Editing an antibody against a bacterial PTS EIIA domain

The antibody covers a mostly helical surface of its target, a bacterial PTS EIIA type-4 domain-containing protein. On one side, a helix runs into a loop with exposed backbone. Beside it lies a largely hydrophobic patch with a glutamate at its edge. None of these binders has been made or tested, and all structures and binding effects are computed predictions.

Target sequence: MKRKFLIGSHGRLASGLQSSIDILAGMGQALETIDAYVDDSDYTSQIDDFIAGVAADEQGLIFTDLLGGSVNQKMVTAVMNSGKDNIFLITNSNLATLLSLVFLKPGEALTKDEIVTVINESQVQLVDLVPETNSEDDFFD

Starting antibody Fv: VH: EVQLVESGGGLVKPGGSLKLSCAASGFTFSYYDMSWVRQTPEKRLEWVAMIMVIINLKYYPDSVKGRFTISRDNAKNTLYLQMSSLRSEDTAMYYCARNKPYGAFAYWGQGTLVTVSS VL: DIQMTQSPASQSASLGESVTITCLASQTVSKQLAWYQQKPGKSPQLLIYAIDKLADGVPSRFSGSGSGTKFSFKISSLQAEDFVSYYCQQGTGFRYTFGGGTKLEIK

Predicted starting complex, target first:
């Protein structure tokens, strides 16, 4: 089953994420991007075209930058108005989640549970910067 | 310096199983995607498995999918390849490799030989 | 998967000459294209990645070029140690494939 991918963002985050996917996997061109508000153009027709391009035997995944932001809300409205049930919308997107979902089970449809599992496992994390201890730490502890 | 040391190769009969190990040192193992690449007696190079840092994603070519399983233990700085249902065409030198951006393999171990014959 | 057709399979040349090896991909590879050197009895070593970027410590006589589906690897001013085997490799979509190799032999 073919999956289609759209990334939408305020500014160039969408094309930036595409660029990172291209560096990591050489597949940036497999993703459509909307860099919203970088000019006066109306991107809503591009949203509608993407949704229309997802056939009944395909799956669409849409990624947006901010939950509740204007890009996210326009995507939600467009997907709901389409009546399609084969399109998933993910928001607060980061590179780890995008990379993981784009390459999970290639050629197979993803379930809601699989998507939620990947999201939960690819969260932004605080790195623990614990100083290395050496063998002399027995002396100090 | 980056070091990758493979072990666990040997002679095995068709249908048999082997588990390869790759001990990593000289870098933070948990930061990197890792691969197994084999070289056949005809000197062809074939990628056989990759495991990502991210959420244990694993990839295989069709030739080994369902028979080979890649895994890693970040606490032990060790990469594994579990091979089962081995065939004569799996005879090769098996290299551990560290992935690099742009889809390359920056560092390779010295390899461990797997021979599958009656 | 993307097939890599590497040519020639073997090449004879003299010290100080230049040689060019080519790889043809069955589909577009973007920048996921690398070249390796392999000395007898040793593992492959990365020479070039991202089409034209030299790996650390690699002499400037090695170079890469190309785009899309056609890629070239050039050795200028051949040294004695360069008469070994070379492989191209692509890595699109985390599915890696290698060319068939080129053995470079001294005349």
């Amino acid at each position: 089953m073919k999956r289609k991918f759209l990334i939408g963002s305020h500014g160039r985050l969408a094309s930036g994420l595409q660029s990172s996917i291209d560096i990591l996997a050489g597949m940036g061109q497999a993703l459509e991007t909307i860099d919203a508000y970088v000019d006066d153009s109306d991107y809503t027709s591009q949203i509608d075209d993407f949704i229309a391009g997802v056939a009944a035997d395909e799956q669409g995944l849409i990624f947006t930058d901010l939950l509740g932001g204007s890009v996210n809300q326009k995507m939600v409205t467009a997907v709901m108005n389409s009546g399609k049930d084969n399109i998933f919308l993910i928001t607060n997107s980061n590179l780890a989640t995008l990379l993981s979902l784009v390459f999970l089970k290639p050629g197979e449809a993803l379930t809601k549970d699989e998507i939620v599992t990947v999201i939960n496992e690819s969260q932004v994390q605080l790195v623990d910067l614990v100083p290395e201890t050496n063998s002399e730490d027995d002396f100090f502890d | 310096e980056v070091q990758l040391v493979e072990s666990g190769g040997g002679l095995v009969k068709p249908g048999g199983s082997l588990k390869l190990s790759c001990a990593a040192s000289g870098f933070t193992f948990s930061y990197y995607d890792m691969s197994w690449v084999r070289q056949t007696p005809e000197k062809r190079l074939e990628w056989v498995a990759m495991i990502m840092v991210i959420i244990n994603l694993k990839y295989y070519p069709d030739s080994v999918k369902g028979r080979f399983t890649i895994s890693r233990d970040n606490a032990k700085n060790t990469l594994y390849l579990q091979m089962s249902s081995l065939r004569s065409e799996d005879t090769a030198m098996y290299y551990c490799a560290r992935n690099k951006p742009y889809g390359a393999f920056a560092y390779w171990g010295q390899g461990t030989l797997v021979t599958v014959s009656s | 998967d993307i097939q890599m057709t590497q040519s020639p399979a073997s090449q004879s040349a003299s010290l100080g000459e230049s040689v060019t090896i080519t790889c043809l991909a069955s589909q577009t590879v973007s920048k996921q294209l690398a070249w390796y050197q392999q000395k007898p009895g040793k593992s492959p070593q990365l020479l070039i990645y991202a089409i034209d970027k030299l790996a650390d410590g690699v002499p400037s006589r090695f170079s890469g070029s190309g785009s899309g589906t056609k890629f070239s690897f050039k050795i200028s001013s051949l040294q004695a140690e360069d008469f070994v085997s070379y492989y191209c490799q692509q890595g699109t979509g985390f599915r890696y494939t290698f060319g068939g190799g080129t053995k470079l032999e001294i005349k």

Numbering runs sequentially along each chain, and antibody residues are marked heavy or light. At the start, the light chain and heavy CDR3 meet the target's Asp22 to Met27. Heavy CDR2 covers the target's Leu99, Ser100, Phe103 and Glu121. The starting antibody serves as the current lead until a design improves on it.

In light CDR3, Gly91 grazes the target's Ala25, while Phe94 rests against the target's Leu24, Ala25, Leu99 and Phe103. Good or bad for predicted binding: light Gly91 to Arg with light Phe94 to Leu? Very bad. No reliable bound structure emerges, and both edits are dropped. Arginine may crowd a tight spot, or leucine may be too small to bridge the two target patches.

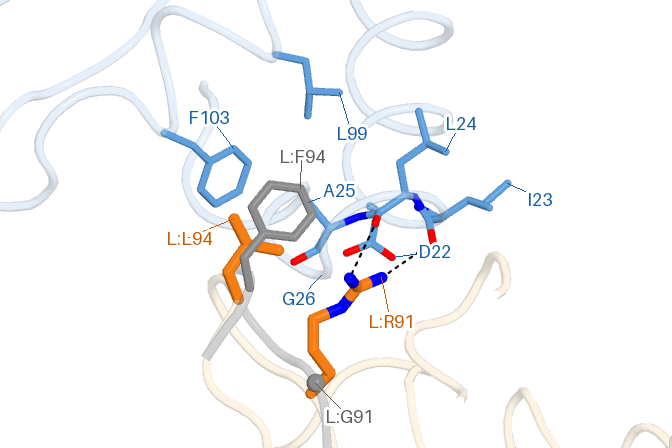
Light Phe94 to Leu and Gly91 to Arg near the target's Leu24, Ala25, Leu99 and Phe103, with old side chains gray, new ones orange and target residues blue. Each close-up shows one of several predicted models, with close polar atoms joined by dashes; the text counts only contacts that most of the models share.

Light Gln32, in CDR1, lies against the target's Ala25 and Gly26. Should we expect light Gln32 to His, with the bridging light Phe94 to Val, to boost binding? No, expect a decline. The model cannot place this antibody with confidence, and the lead stays. Losing the aromatic ring again is a plausible cause, though histidine may contribute.

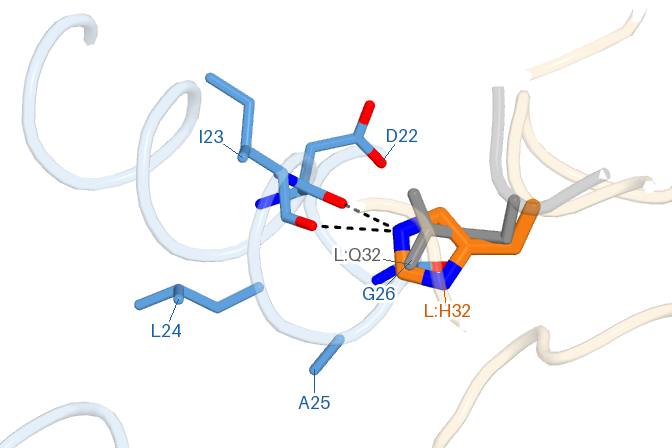
Light Gln32 to His beside the target's Asp22 to Gly26.

Heavy Ile54, in CDR2, touches the target's Leu99, and light Gly91 sits just off the target's Ala25. Is binding preserved with heavy Ile54 to Phe and light Gly91 to Pro? No, it is predicted to fall sharply. The bound arrangement is uncertain, and neither edit stays. Phenylalanine may be too bulky against the helix, or proline may distort the light loop.

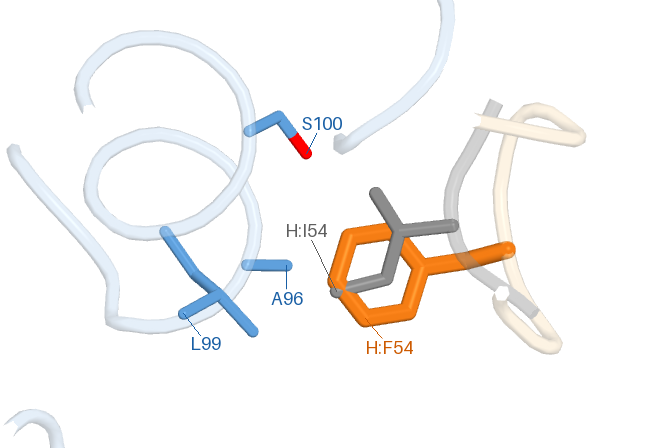
Heavy Ile54 to Phe near the target's Ala96, Leu99 and Ser100.

Light Gly93 forms a backbone-to-backbone hydrogen bond with the target's Ala25, next to the hydrophobic contacts of light Phe94. Do light Gly93 to Ala and Phe94 to Pro give better affinity than the current lead? No, far poorer predicted affinity. No dependable complex appears, and the pair is discarded. Both edits restrict the backbone, which could disturb the hydrogen bond just as the aromatic ring is lost.

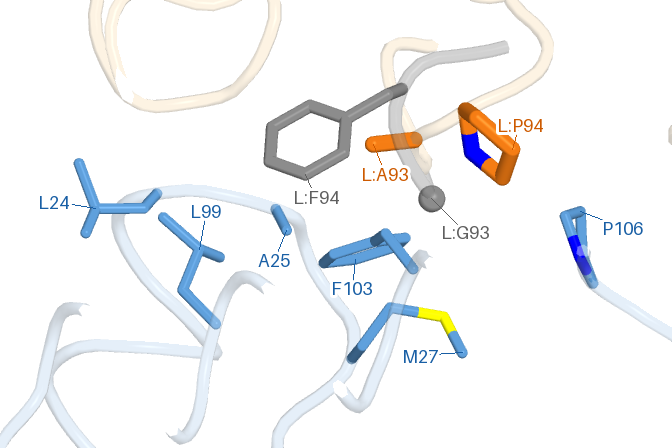
Light Phe94 to Pro and Gly93 to Ala near the target's Leu24, Ala25, Leu99 and Phe103.

Heavy Asp33, in CDR1, has no steady target contact, while heavy Ile54 meets the target's Leu99. Good or bad for binding: heavy Asp33 to Asn with heavy Ile54 to Leu? Good, by prediction, and both edits enter the current lead. Leucine reaches the target's Ala96 as well as Leu99, perhaps because branching farther from the backbone fits this helix better. Asparagine makes no steady contact, but removing a charge could help indirectly.

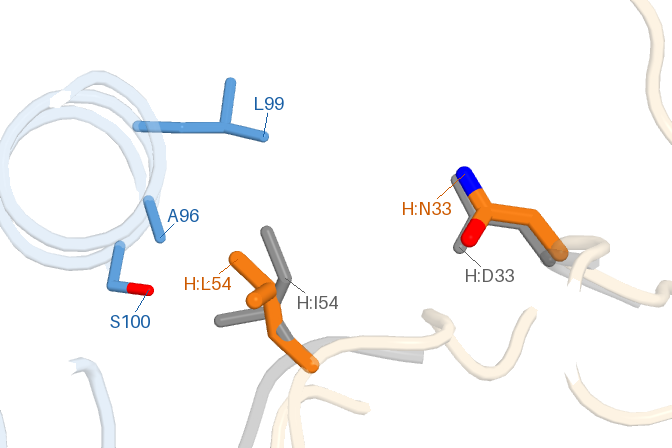
Heavy Ile54 to Leu and Asp33 to Asn, with the target's Ala96, Leu99 and Ser100.

Heavy Ile55 leans on the target's Glu121, and light Thr92 on the target's Met27. Should we expect a boost from heavy Ile55 to Trp and light Thr92 to His? No, a decline is predicted, so the lead is unchanged. Histidine keeps the Met27 contact and hydrogen-bonds to the backbone of the target's Gly26. Tryptophan finds no steady contact, suggesting that its large ring fits poorly and outweighs any gain.

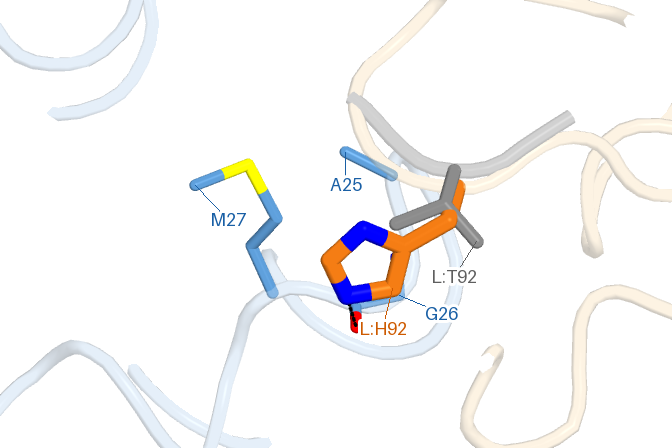
Light Thr92 to His beside the target's Ala25, Gly26 and Met27.

Heavy Leu54 covers the target's Ala96 and Leu99, and light Gly93 bonds to the backbone of the target's Ala25. Is binding preserved with heavy Leu54 to Asp and light Gly93 to Leu? No, the predicted loss is large. Without a credible complex, both edits are set aside. Burying a charge against hydrophobic residues is usually costly, and leucine may not fit where glycine approaches so closely.

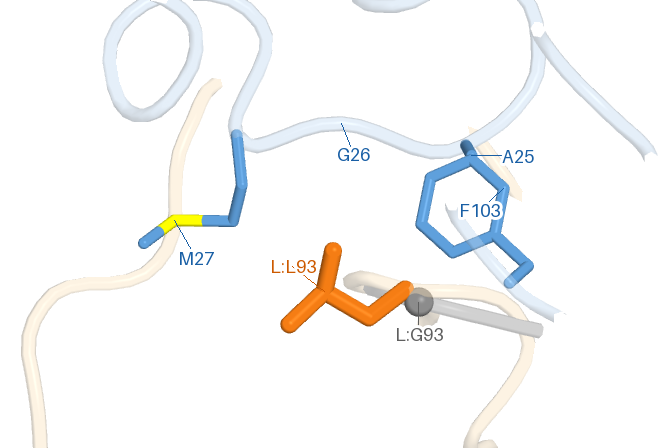
Light Gly93 to Leu near the target's Ala25, Gly26, Met27 and Phe103.

Heavy Leu57 only brushes the target's Ser100 and Leu104, as light Gly91 does the target's Ala25. Do heavy Leu57 to Ile and light Gly91 to Val improve affinity over the current lead? No, modelled affinity is much poorer. The placement is again unreliable, and the lead holds. Every larger residue tried so far at light 91 accompanies a steep drop, hinting at limited room, although each comes with another edit.

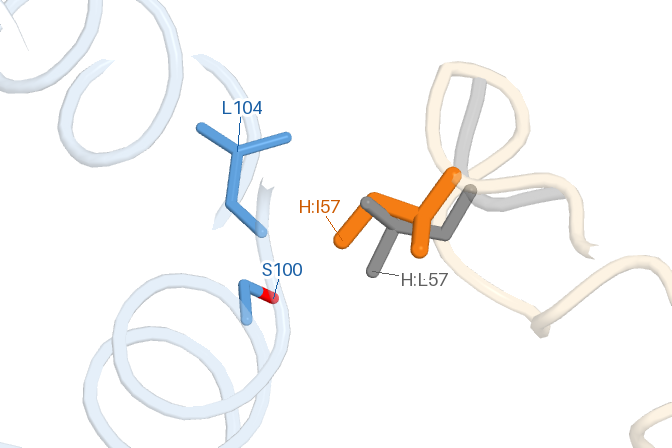
Heavy Leu57 to Ile near the target's Ser100 and Leu104.

Heavy Leu57 still skims the target's Ser100 and Leu104, and light Thr92 contacts the target's Met27. Good or bad for predicted binding: heavy Leu57 to Met with light Thr92 to Lys? Good, and this becomes the current lead. Methionine settles against both Ser100 and Leu104, probably helped by its longer, flexible chain. Lysine keeps the Met27 contact. Their separate contributions are unknown.

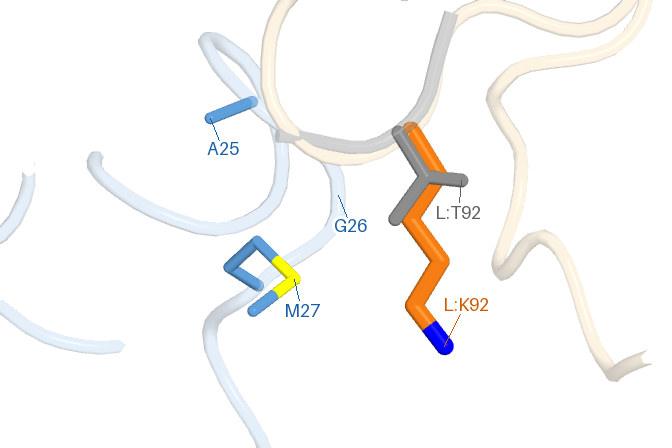
Light Thr92 to Lys beside the target's Ala25, Gly26 and Met27.

Heavy Leu54 now spans the target's Ala96, Leu99 and Ser100. Light Gln32 hydrogen-bonds to the backbone of the target's Ile23 and touches Ala25 and Gly26. Should we expect heavy Leu54 to Ile and light Gln32 to His to boost binding? No, expect a decline, leaving the lead as it is. Histidine adds hydrogen bonds to the target's backbone at Asp22 and Gly26, but isoleucine only grazes the helix. The looser packing may cost more than the bonds return.

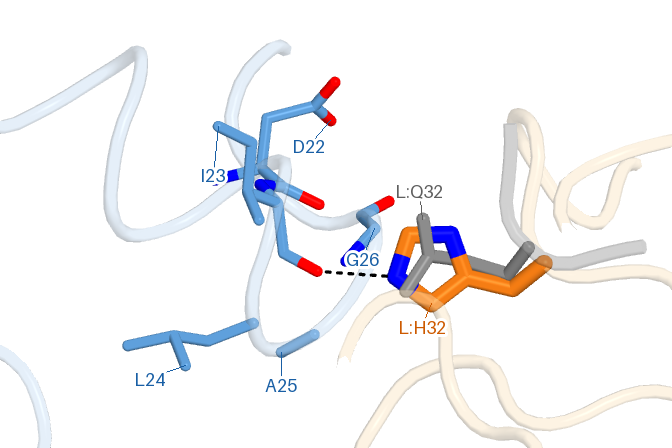
Light Gln32 to His among the target's Asp22, Ile23, Ala25 and Gly26.

Heavy Leu54 keeps its hold on that helix, and light Gly91 its faint touch on the target's Ala25. Is binding preserved with heavy Leu54 to Ile and light Gly91 to Ser? No, it is predicted to be reduced, and neither edit is kept. Serine grazes Ala25 as glycine does, and heavy Tyr59 gains packing against the target's Phe103. Isoleucine, however, retains only the target's Ala96, again suggesting that leucine fits better.

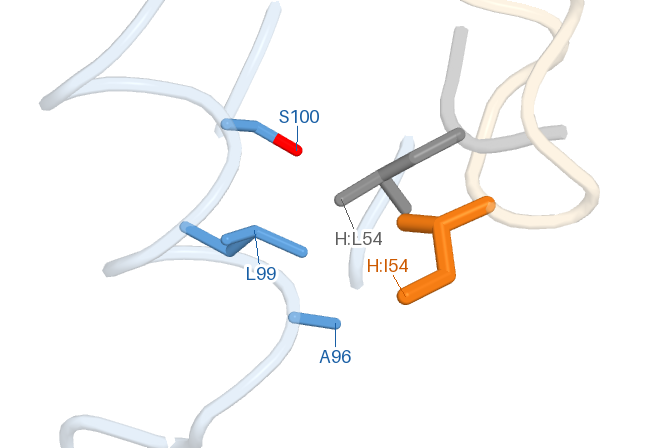
Heavy Leu54 to Ile against the target's Ala96, Leu99 and Ser100.

Heavy Tyr102, in CDR3, lies against the target's Ile23 and bonds to it backbone to backbone. Light Gln32 also bonds to Ile23 and touches the target's Ala25 and Gly26. Do heavy Tyr102 to Phe and light Gln32 to Val give better affinity than the current lead? No, poorer predicted affinity, so both are dropped. Phenylalanine preserves the tyrosine's contacts, and heavy Tyr59 again gains packing on the target's Phe103. Valine keeps only Gly26, making the loss of glutamine's reach and hydrogen bond the likelier cause.

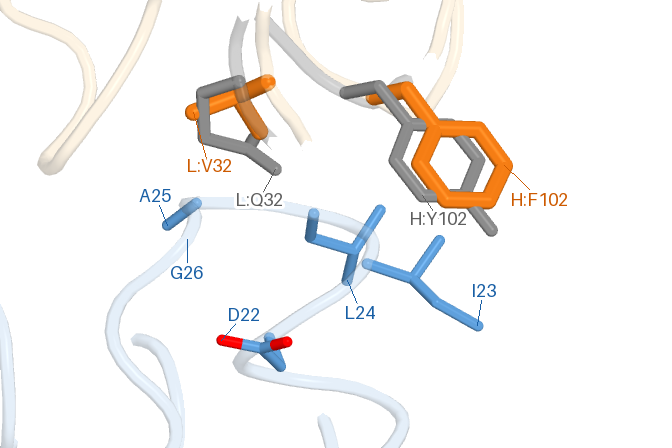
Light Gln32 to Val and heavy Tyr102 to Phe around the target's Ile23, Ala25 and Gly26.

Heavy Pro101 just reaches the target's Ile23. Light Ser30 hydrogen-bonds to the target's Asp22 and touches Gly26. Good or bad for binding: heavy Pro101 to Thr with light Ser30 to Asp? Bad, in the model, and the lead stands. Threonine sits more firmly against Ile23, and light Lys92 picks up Gly26. But aspartate replaces a hydrogen bond with a negative charge close to Asp22, and repulsion is the likely penalty.

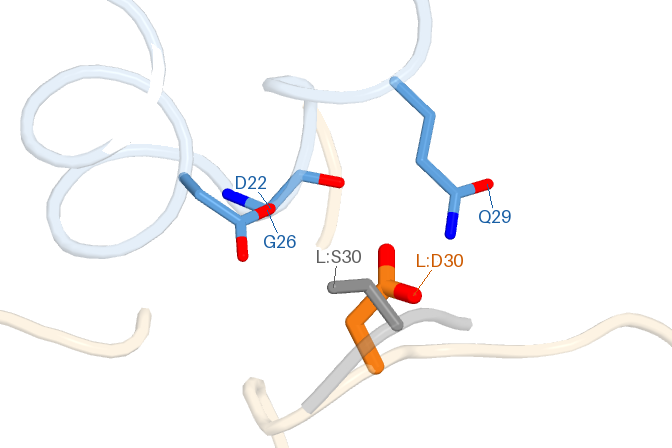
Light Ser30 to Asp near the target's Asp22, Gly26 and Gln29.

Heavy Ile55 contacts the target's Glu121, while heavy Asn56 has no steady partner. Should we expect a boost from heavy Ile55 to Gly and Asn56 to Gly? No, a decline is predicted, and the edits are not kept. Neither glycine holds on to the target. The Glu121 contact disappears, and adjacent glycines may also loosen the loop.

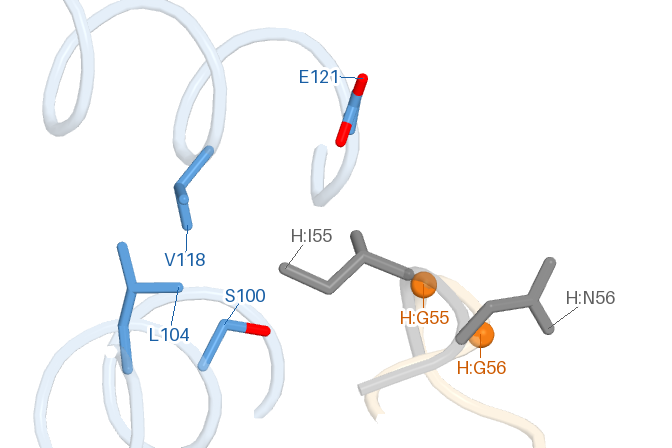
Heavy Ile55 to Gly and Asn56 to Gly near the target's Val118 and Glu121.

Heavy Ile55 rests on the target's Glu121, and heavy Tyr59 hydrogen-bonds to the backbone of the target's Phe103. Is binding preserved with heavy Ile55 to Leu and Tyr59 to Ile? Preserved and improved, the model predicts, and both edits join the current lead. Leucine touches the target's Val118 as well as Glu121, while isoleucine at heavy 59 has no steady contact. The added hydrophobic contact plausibly outweighs the lost bond.

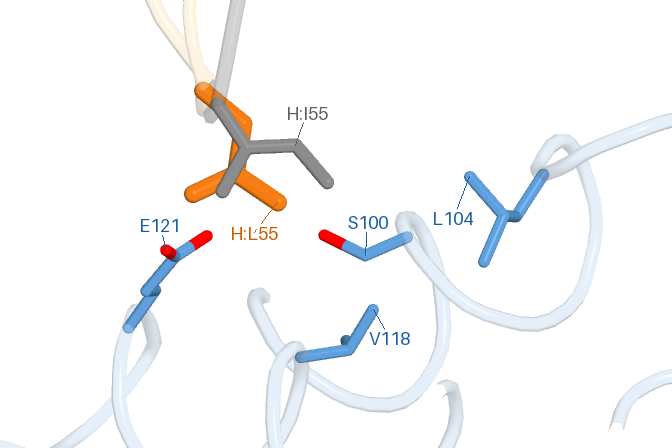
Heavy Ile55 to Leu beside the target's Val118 and Glu121.

Neither heavy Tyr31 nor heavy Ile59 steadily touches the target. Do heavy Tyr31 to Phe and Ile59 to Tyr give better affinity than the current lead? No, predicted affinity is about equal, and the lead is retained. Phenylalanine makes no steady contact. Tyrosine restores the bond to the target's Phe103, but heavy Met57 loses its contact with that residue, so the effects may cancel.

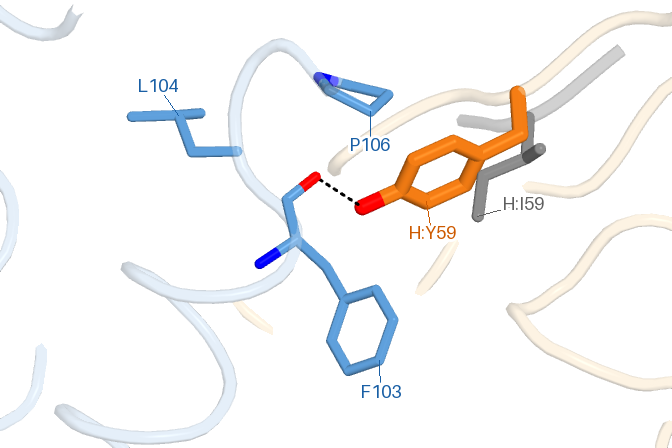
Heavy Ile59 to Tyr near the target's Phe103, Leu104 and Pro106.

The best design carries heavy Asp33 to Asn, Ile54 to Leu, Ile55 to Leu, Leu57 to Met and Tyr59 to Ile, plus light Thr92 to Lys. It is predicted to bind far better than the start, with moderate confidence in the modelled interface.

Final antibody Fv: VH: EVQLVESGGGLVKPGGSLKLSCAASGFTFSYYNMSWVRQTPEKRLEWVAMIMVLLNMKIYPDSVKGRFTISRDNAKNTLYLQMSSLRSEDTAMYYCARNKPYGAFAYWGQGTLVTVSS VL: DIQMTQSPASQSASLGESVTITCLASQTVSKQLAWYQQKPGKSPQLLIYAIDKLADGVPSRFSGSGSGTKFSFKISSLQAEDFVSYYCQQGKGFRYTFGGGTKLEIK

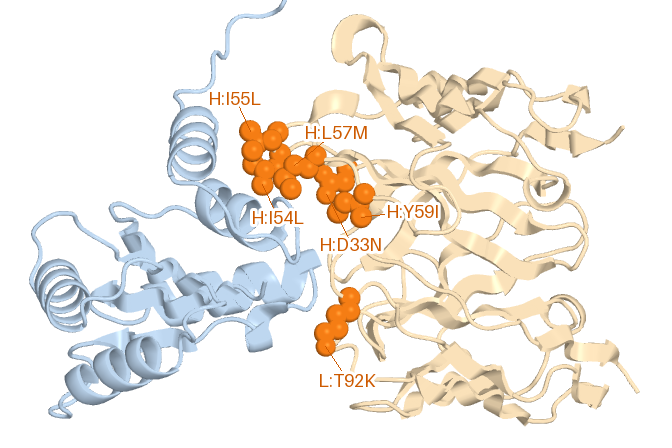
The whole final complex, with the target pale blue, the antibody pale orange and side chains that differ from the start as orange spheres.

On the target's helical patch, the predictions favor flexible, medium-sized hydrophobic side chains. Heavy Met52 meets the target's Leu99, and heavy Leu54 covers Ala96, Leu99 and Ser100. Heavy Leu55 reaches the target's Val118 and Glu121, while heavy Met57 spans Ser100, Phe103 and Leu104. Light Phe94 ties this patch to the target's Leu24 and Ala25.

Along the target's Asp22 to Met27, they favor hydrogen bonds and a close fit. Light Ser30 pairs with the target's Asp22, light Gln32 and heavy Tyr102 with the backbone of Ile23, and light Gly93 with that of Ala25. Light Lys92 lies against the target's Met27.

Because the edits come in pairs, the cautions are inferences. The predictions favor keeping light Gly91, Gly93 and Phe94, and avoiding a negative charge at light 30 or heavy 54, large rings at heavy 54 or 55, and glycines at heavy 55 and 56. An extra hydrogen bond does not appear to make up for lost hydrophobic packing.